Interviewer: How does a small helical protein grip a surface that mixes aromatic rings, glycine-rich loops and charges? The target is a DUF4358 domain-containing protein from Eubacteriales.

Its sequence is MTSSVKYIRRACCGALAILSLTACGKSSMSLDPAETVEQMKDKLTFTDQMTVVDMEGALRIYGVDEALVSDCAALRGSGATAENFSVWKTANEQDAEELEDQLENFLQSWIDGYSDYKPEEVPKLESAVLTQEDHYVILCVSADNEAAETYIDDLLDA

The starting minibinder is QSALEVLKELMDEIAARIFYKEPVSEEMYEELAEALEEVGFEELAEEVREILEENDPGEGLNPKEMLKVMRKAREEIEAREAAQQ

Modelled complex:
């Protein structure tokens, strides 16, 4: 079994100096989670009926510490698939790192649950895109996570 | 709508509530047992009822065992469909 998690390079500022391009090569990032969810709903590959979930619902579903979260939005599926998508904003990069760790716990919980109920969905969870850039975290579980990774990388590099 | 379709839809609804942190009532689990009986999965219906009996009133039901019963039901449906080629 190949690794289910792609290498995700954490966003860095100031201190990362070796062969890296400077932080100046990256624009000041500003995403609106609700707008991002609406835009990505049509670009990502979902086989499920996806419904927009507001911040209160996303905090409950993903079980993350609300003290870390300035804003967020999500797409939930019907439960027949493991497909979901969420965009998170934190106050700083350190909070985003902690949030990313908590979202890894969510992924593990769903891997365990879908292993019990519908194991054919587990590969989607194992190949999920979970990435942090600056003070944002994005999690995607879709029917085509390779394509999703490309769209998400493009979104975060814009 | 066939009894198998009713069972499949109920199982997906219960799973949705489990994964999305929404309540599943004891009545919904009893409906699951009845739906399993309707299609002839009597041993699985008994497993559902045993899980419900083993839990104390007022304590949250751990859904893990129910998810496993529902997976067994999905496997039985698949086996029945394969046998009917």

Designer: It has to cover the rings while accommodating the polar groups. Initially, the binder's first helix meets target Ile61, Trp110 and Tyr114, and its fourth runs along target Asp116 to Glu120. Both touch target Tyr117. All structures and binding effects here are computed, with no experimental test behind them.

Interviewer: The first trial changes binder methionine 11 to isoleucine and phenylalanine 19 to valine. What happens?

Designer: Predicted affinity decreases sharply. Ile11 packs against target Tyr117, but Val19 loses target Gly113, and binder Asp12 and Lys21 lose hydrogen bonds. A short, branched side chain probably covers this aromatic patch poorly. The starting design remains the incumbent, the best so far, on which each trial builds.

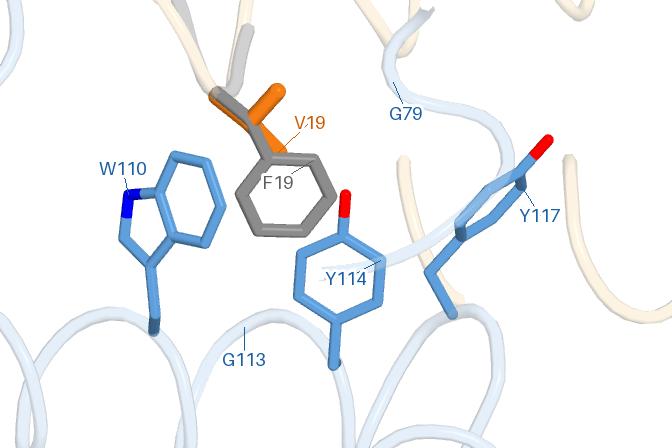
Phenylalanine 19 to valine near target Trp110, Gly113 and Tyr114, with the old side chain gray, the new orange and target residues blue. The close-ups each come from a single predicted structure, whose polar contacts are dashed; a bond that most other predictions lack is treated as absent in the text.

Interviewer: What about phenylalanine 19 to methionine, leucine 67 to methionine, arginine 71 to phenylalanine and arginine 74 to glutamate?

Designer: They decrease predicted affinity. Met19 keeps the ring's partners. In the fourth helix, Phe71 loses the hydrogen bond to target Ser115's backbone, and Glu74 trades a salt bridge with target Glu120 for one with Lys118. That trade may be unfavorable, but no change is isolated.

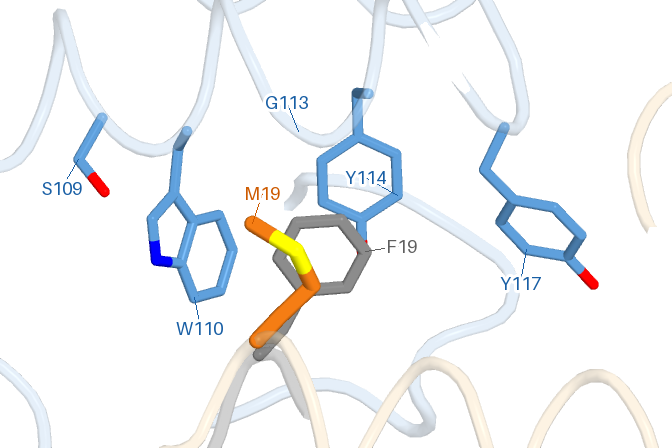
Phenylalanine 19 to methionine near target Trp110, Gly113 and Tyr114.

Interviewer: And aspartate 12 to isoleucine with tyrosine 20 to histidine?

Designer: Predicted affinity increases, making this the incumbent. Ile12 gives up a hydrogen bond to target Tyr117 and packs on Gly79 as well as Ala80, a small-residue loop that plausibly suits a hydrocarbon better than a charge. His20 lets go of target Gly77 but keeps Ile61 and Trp110, hydrogen bonding to Arg76 and, through the backbone, Arg60. Binder Phe19 also reaches target Tyr117. Either change could be responsible.

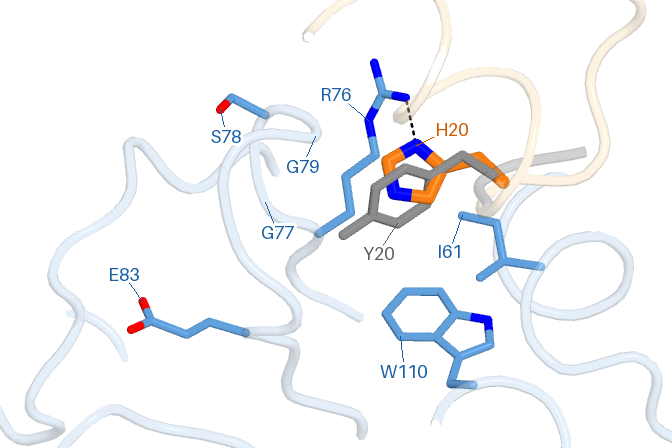
Tyrosine 20 to histidine among target Ile61, Arg76 and Trp110.

Interviewer: How about phenylalanine 19 to leucine, histidine 20 to asparagine, proline 57 to leucine and arginine 71 to glycine?

Designer: The result is a decrease in predicted affinity. Leu19 misses target Tyr117, and Asn20 retains only Ile61, suggesting that the rings supply useful surface. Gly71 gives up most of arginine's contacts, while loop position 57 has no steady partner either way.

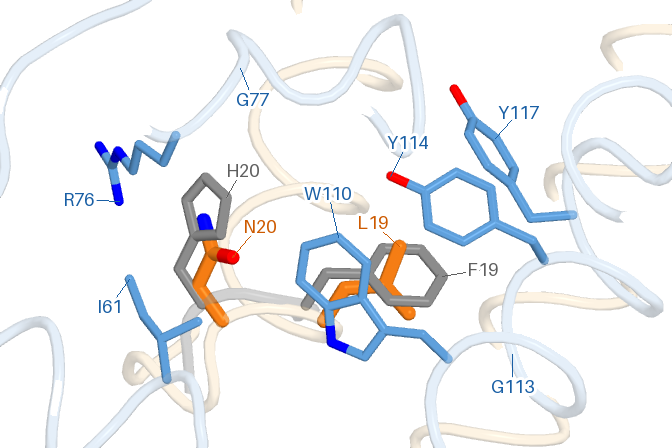
Phenylalanine 19 to leucine and histidine 20 to asparagine near target Ile61, Trp110 and Tyr117.

Interviewer: Take isoleucine 12 to valine, phenylalanine 19 to tyrosine, lysine 21 to leucine and leucine 67 to methionine.

Designer: Predicted affinity decreases steeply. All these positions touch the target in the incumbent, but the variant has no reliable placement, so contacts cannot explain the loss.

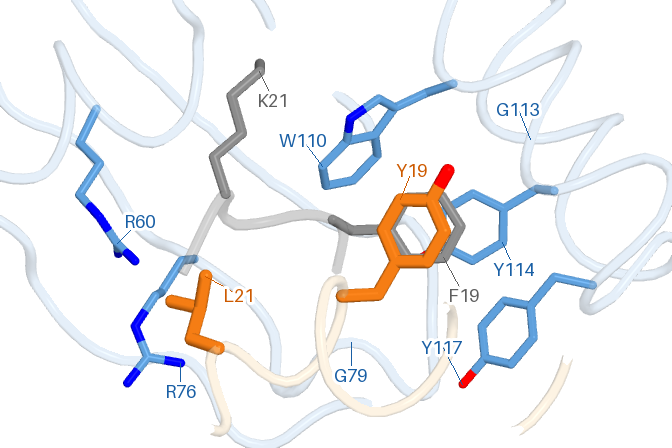
Phenylalanine 19 to tyrosine and lysine 21 to leucine near target Arg60, Trp110 and Tyr114.

Interviewer: What comes of methionine 11 to phenylalanine, alanine 15 to valine, glutamate 22 to aspartate and arginine 74 to methionine?

Designer: There is a large decrease in predicted affinity, and the binder sits differently. Val15 leaves target Tyr117, Asp22 lacks the salt bridge to Arg60, and Met74 lies on target Ser78 and Ala80, having left Glu120. Losing those charge pairs may help unseat it.

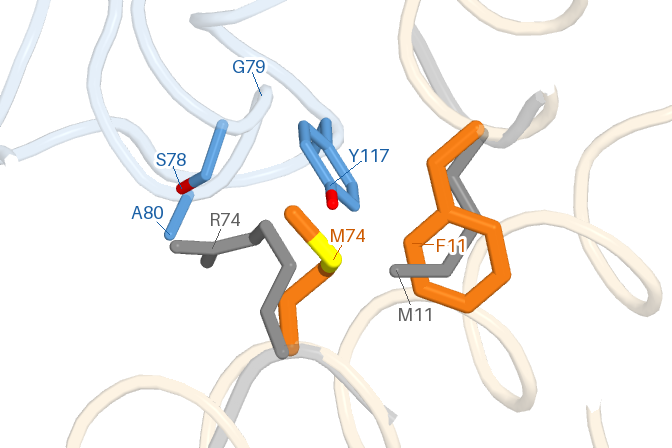
Arginine 74 to methionine and methionine 11 to phenylalanine near target Ser78, Ala80 and Tyr117, with the old binder laid onto the new pose.

Interviewer: Suppose we change isoleucine 12 to valine, histidine 20 to threonine, lysine 21 to tyrosine and leucine 67 to glutamine.

Designer: Predicted affinity decreases greatly. Val12 shifts from target Gly79 and Ala80 to Ser78, and Tyr21 leaves Arg60 to hydrogen bond with target Ser109. Thr20, like asparagine, holds only target Ile61, again suggesting that a small polar group cannot replace the ring.

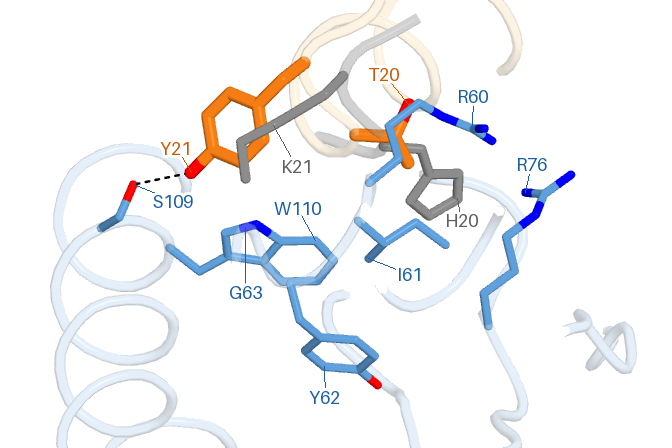
Histidine 20 to threonine and lysine 21 to tyrosine near target Arg60, Ile61 and Ser109.

Interviewer: And lysine 21 to glutamine with serine 25 to threonine?

Designer: Predicted affinity is essentially unchanged, so the incumbent stays. Gln21 still lies against target Arg60 but loses the hydrogen bond to Ile61's backbone, which therefore seems dispensable. Loop position 25 has no lasting contact before or after.

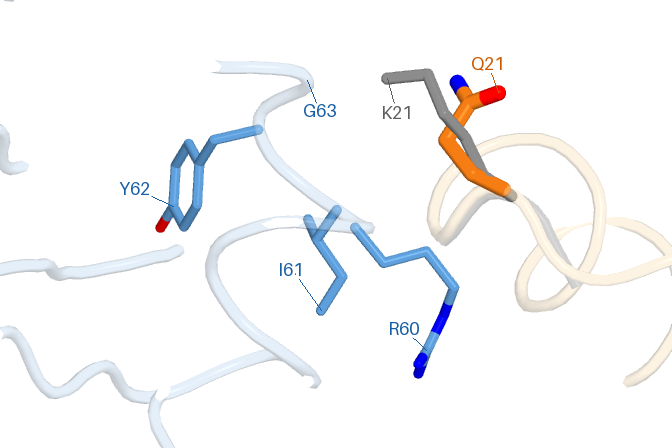
Lysine 21 to glutamine beside target Arg60 and Ile61.

Interviewer: What about methionine 11 to valine, alanine 16 to glycine, asparagine 62 to alanine and arginine 71 to glycine?

Designer: Together they increase predicted affinity and become the incumbent. Positions 11 and 16 still only graze the target, and 62 has no steady contact. Gly71 sheds arginine's hydrogen bond to target Ser115 and its packing on Asp116, Tyr117 and Pro119, while binder His20 gains target Ser78. Smaller side chains might let the helices settle better, but the contacts do not explain the gain. Gly71 also appears in an earlier losing combination, so it earns no separate credit.

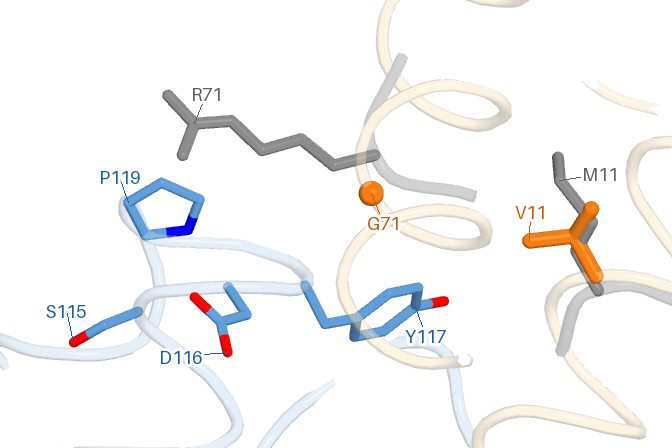
Arginine 71 to glycine and methionine 11 to valine near target Asp116, Tyr117 and Pro119.

Interviewer: Consider phenylalanine 19 to leucine, leucine 67 to glutamate, glycine 71 to proline and glutamate 78 to aspartate.

Designer: Predicted affinity decreases markedly. Of the ring's partners, Leu19 keeps only target Tyr114, and Glu67 loses target Gly113. Pro71 packs on target Asp116 and Tyr117, but proline lacks a backbone hydrogen bond donor and may distort the fourth helix.

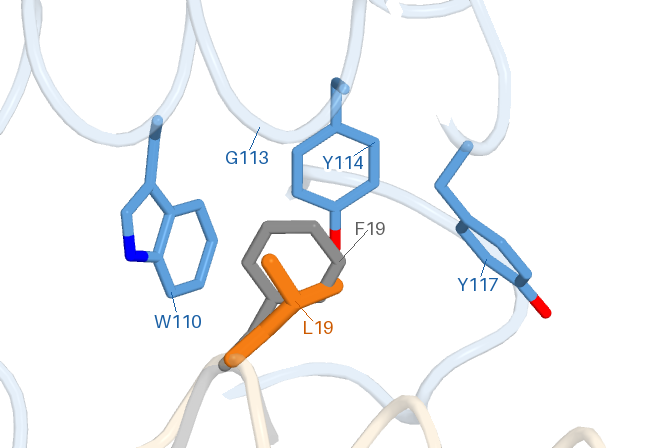
Phenylalanine 19 to leucine near target Trp110, Tyr114 and Tyr117.

Interviewer: How do leucine 67 to methionine, glycine 71 to isoleucine, arginine 74 to glutamine and glutamate 78 to lysine fare?

Designer: This set decreases predicted affinity. Met67 and Ile71 pack on target Tyr117, and binder Lys78 turns a like-charge approach to target Glu120 into a salt bridge. However, Gln74 loses both Glu120 and Lys118. Moving the positive charge along the helix apparently does not compensate.

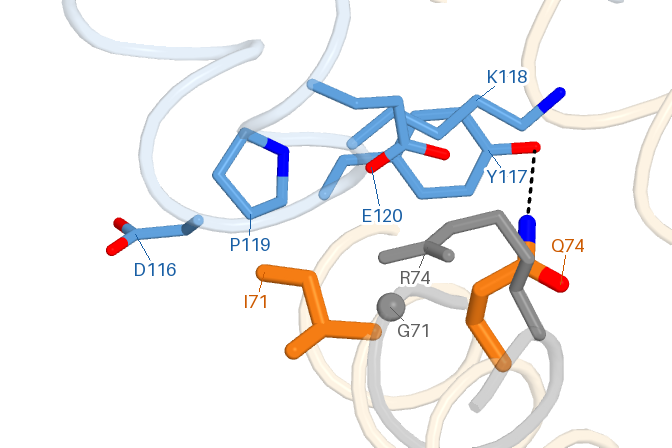
Arginine 74 to glutamine and glycine 71 to isoleucine near target Tyr117, Lys118 and Glu120.

Interviewer: And alanine 15 to valine with lysine 21 to arginine?

Designer: Predicted affinity holds about level, leaving the incumbent in place. Val15 keeps target Tyr117 and gains Gly79, which binder Ile12 loses, so the packing may simply be redistributed. Arg21 still rests on target Arg60, without the backbone hydrogen bond.

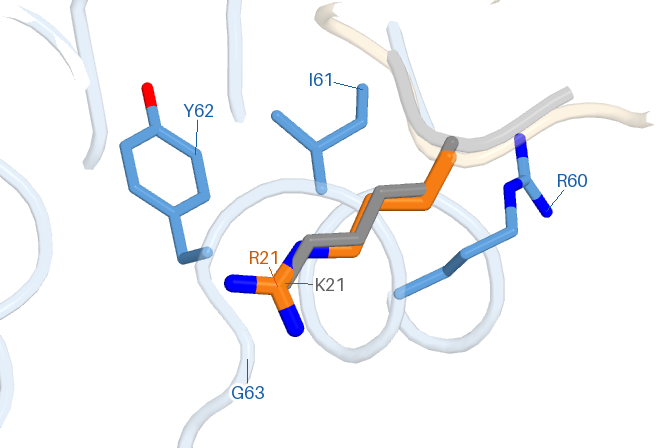
Lysine 21 to arginine beside target Arg60 and Ile61.

Interviewer: What follows from valine 11 to aspartate, alanine 15 to serine, arginine 74 to glutamate and glutamate 78 to proline?

Designer: A large decrease in predicted affinity follows. Asp11 and Ser15 hydrogen bond to target Tyr117, but Glu74 loses that residue and the Glu120 salt bridge. The new bonds may not repay the cost of taking polar groups out of water, and Pro78 could disturb its helix.

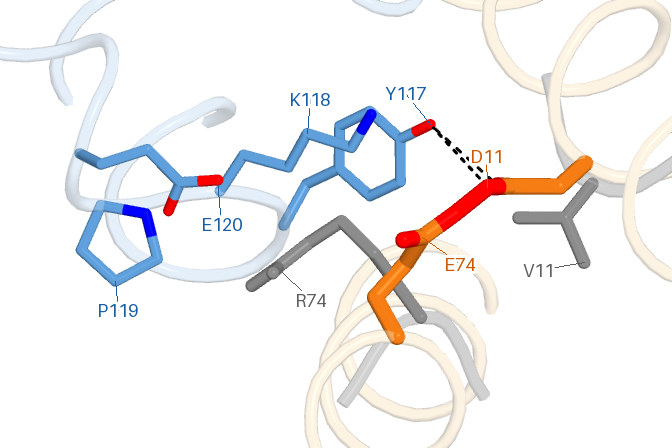
Arginine 74 to glutamate and valine 11 to aspartate near target Tyr117, Lys118 and Glu120.

Interviewer: What about isoleucine 12 to tryptophan and glutamate 22 to lysine?

Designer: Predicted affinity decreases severely, and no dependable binding arrangement emerges. Tryptophan might crowd target Gly79 and Ala80, and lysine might repel glutamate's former partner, target Arg60, but both ideas rest on the incumbent's structure.

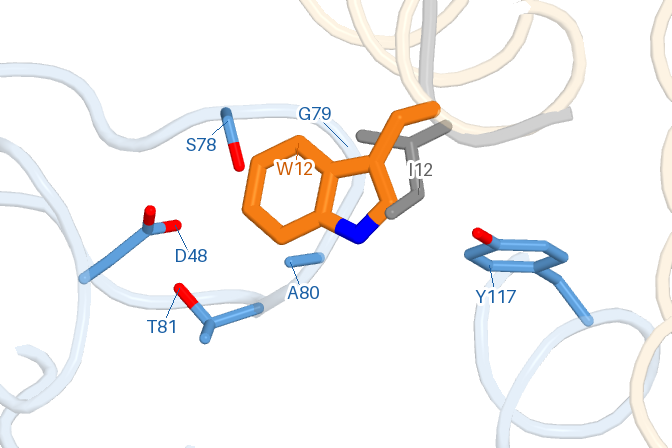
Isoleucine 12 to tryptophan near target Gly79 and Ala80, with the variant laid onto the earlier design's pose.

Interviewer: And isoleucine 12 to methionine with phenylalanine 19 to alanine?

Designer: Here predicted affinity decreases. Met12 loses steady contact with target Gly79 and Ala80, Ala19 retains only target Trp110, and binder His20 loses Trp110. New hydrogen bonds to the target backbone at Gly77 and Ile61 seemingly cannot replace that packing.

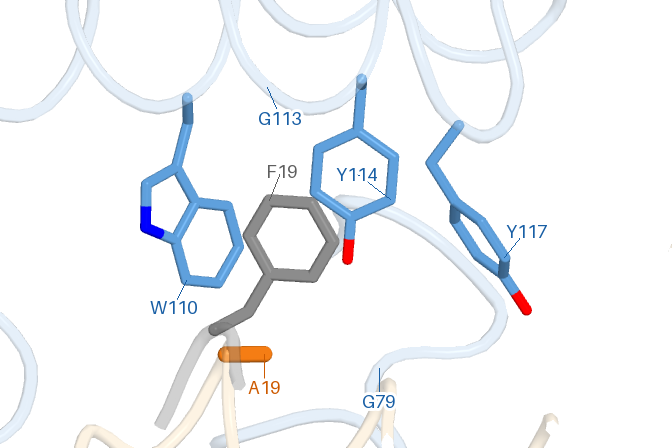
Phenylalanine 19 to alanine near target Trp110, Tyr114 and Tyr117.

Interviewer: Which design comes out best?

Designer: The incumbent, which carries Ile12 and His20 from one trial and Val11, Gly16, Ala62 and Gly71 from another. Its predicted affinity increases over the start, and its interface is modeled confidently.

Its sequence is QSALEVLKELVIEIAGRIFHKEPVSEEMYEELAEALEEVGFEELAEEVREILEENDPGEGLAPKEMLKVMGKAREEIEAREAAQQ

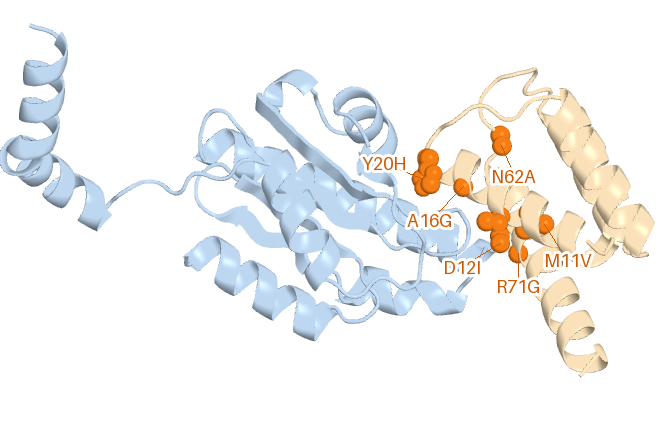
The final complex, with the target pale blue, the binder pale orange and side chains that differ from the start as orange spheres.

Interviewer: So what does this target want from a binder?

Designer: The predictions favor phenylalanine at 19 across target Trp110, Gly113, Tyr114 and Tyr117, histidine at 20 against Ile61, Arg76 and Trp110, and isoleucine at 12 on the Gly79 and Ala80 loop. Binder Ala15 and Met70 add nonpolar packing on target Tyr117. Charges pair binder Glu22 with target Arg60 and binder Arg74 with target Glu120. Position 21 tolerates glutamine or arginine, and 71 needs no side chain.

Since changes come in groups, individual preferences remain inferences. Still, the predictions argue against replacing the rings at 19 and 20, putting a bulky residue at 12, reversing the charges at 22 or 74, and placing proline in the fourth helix.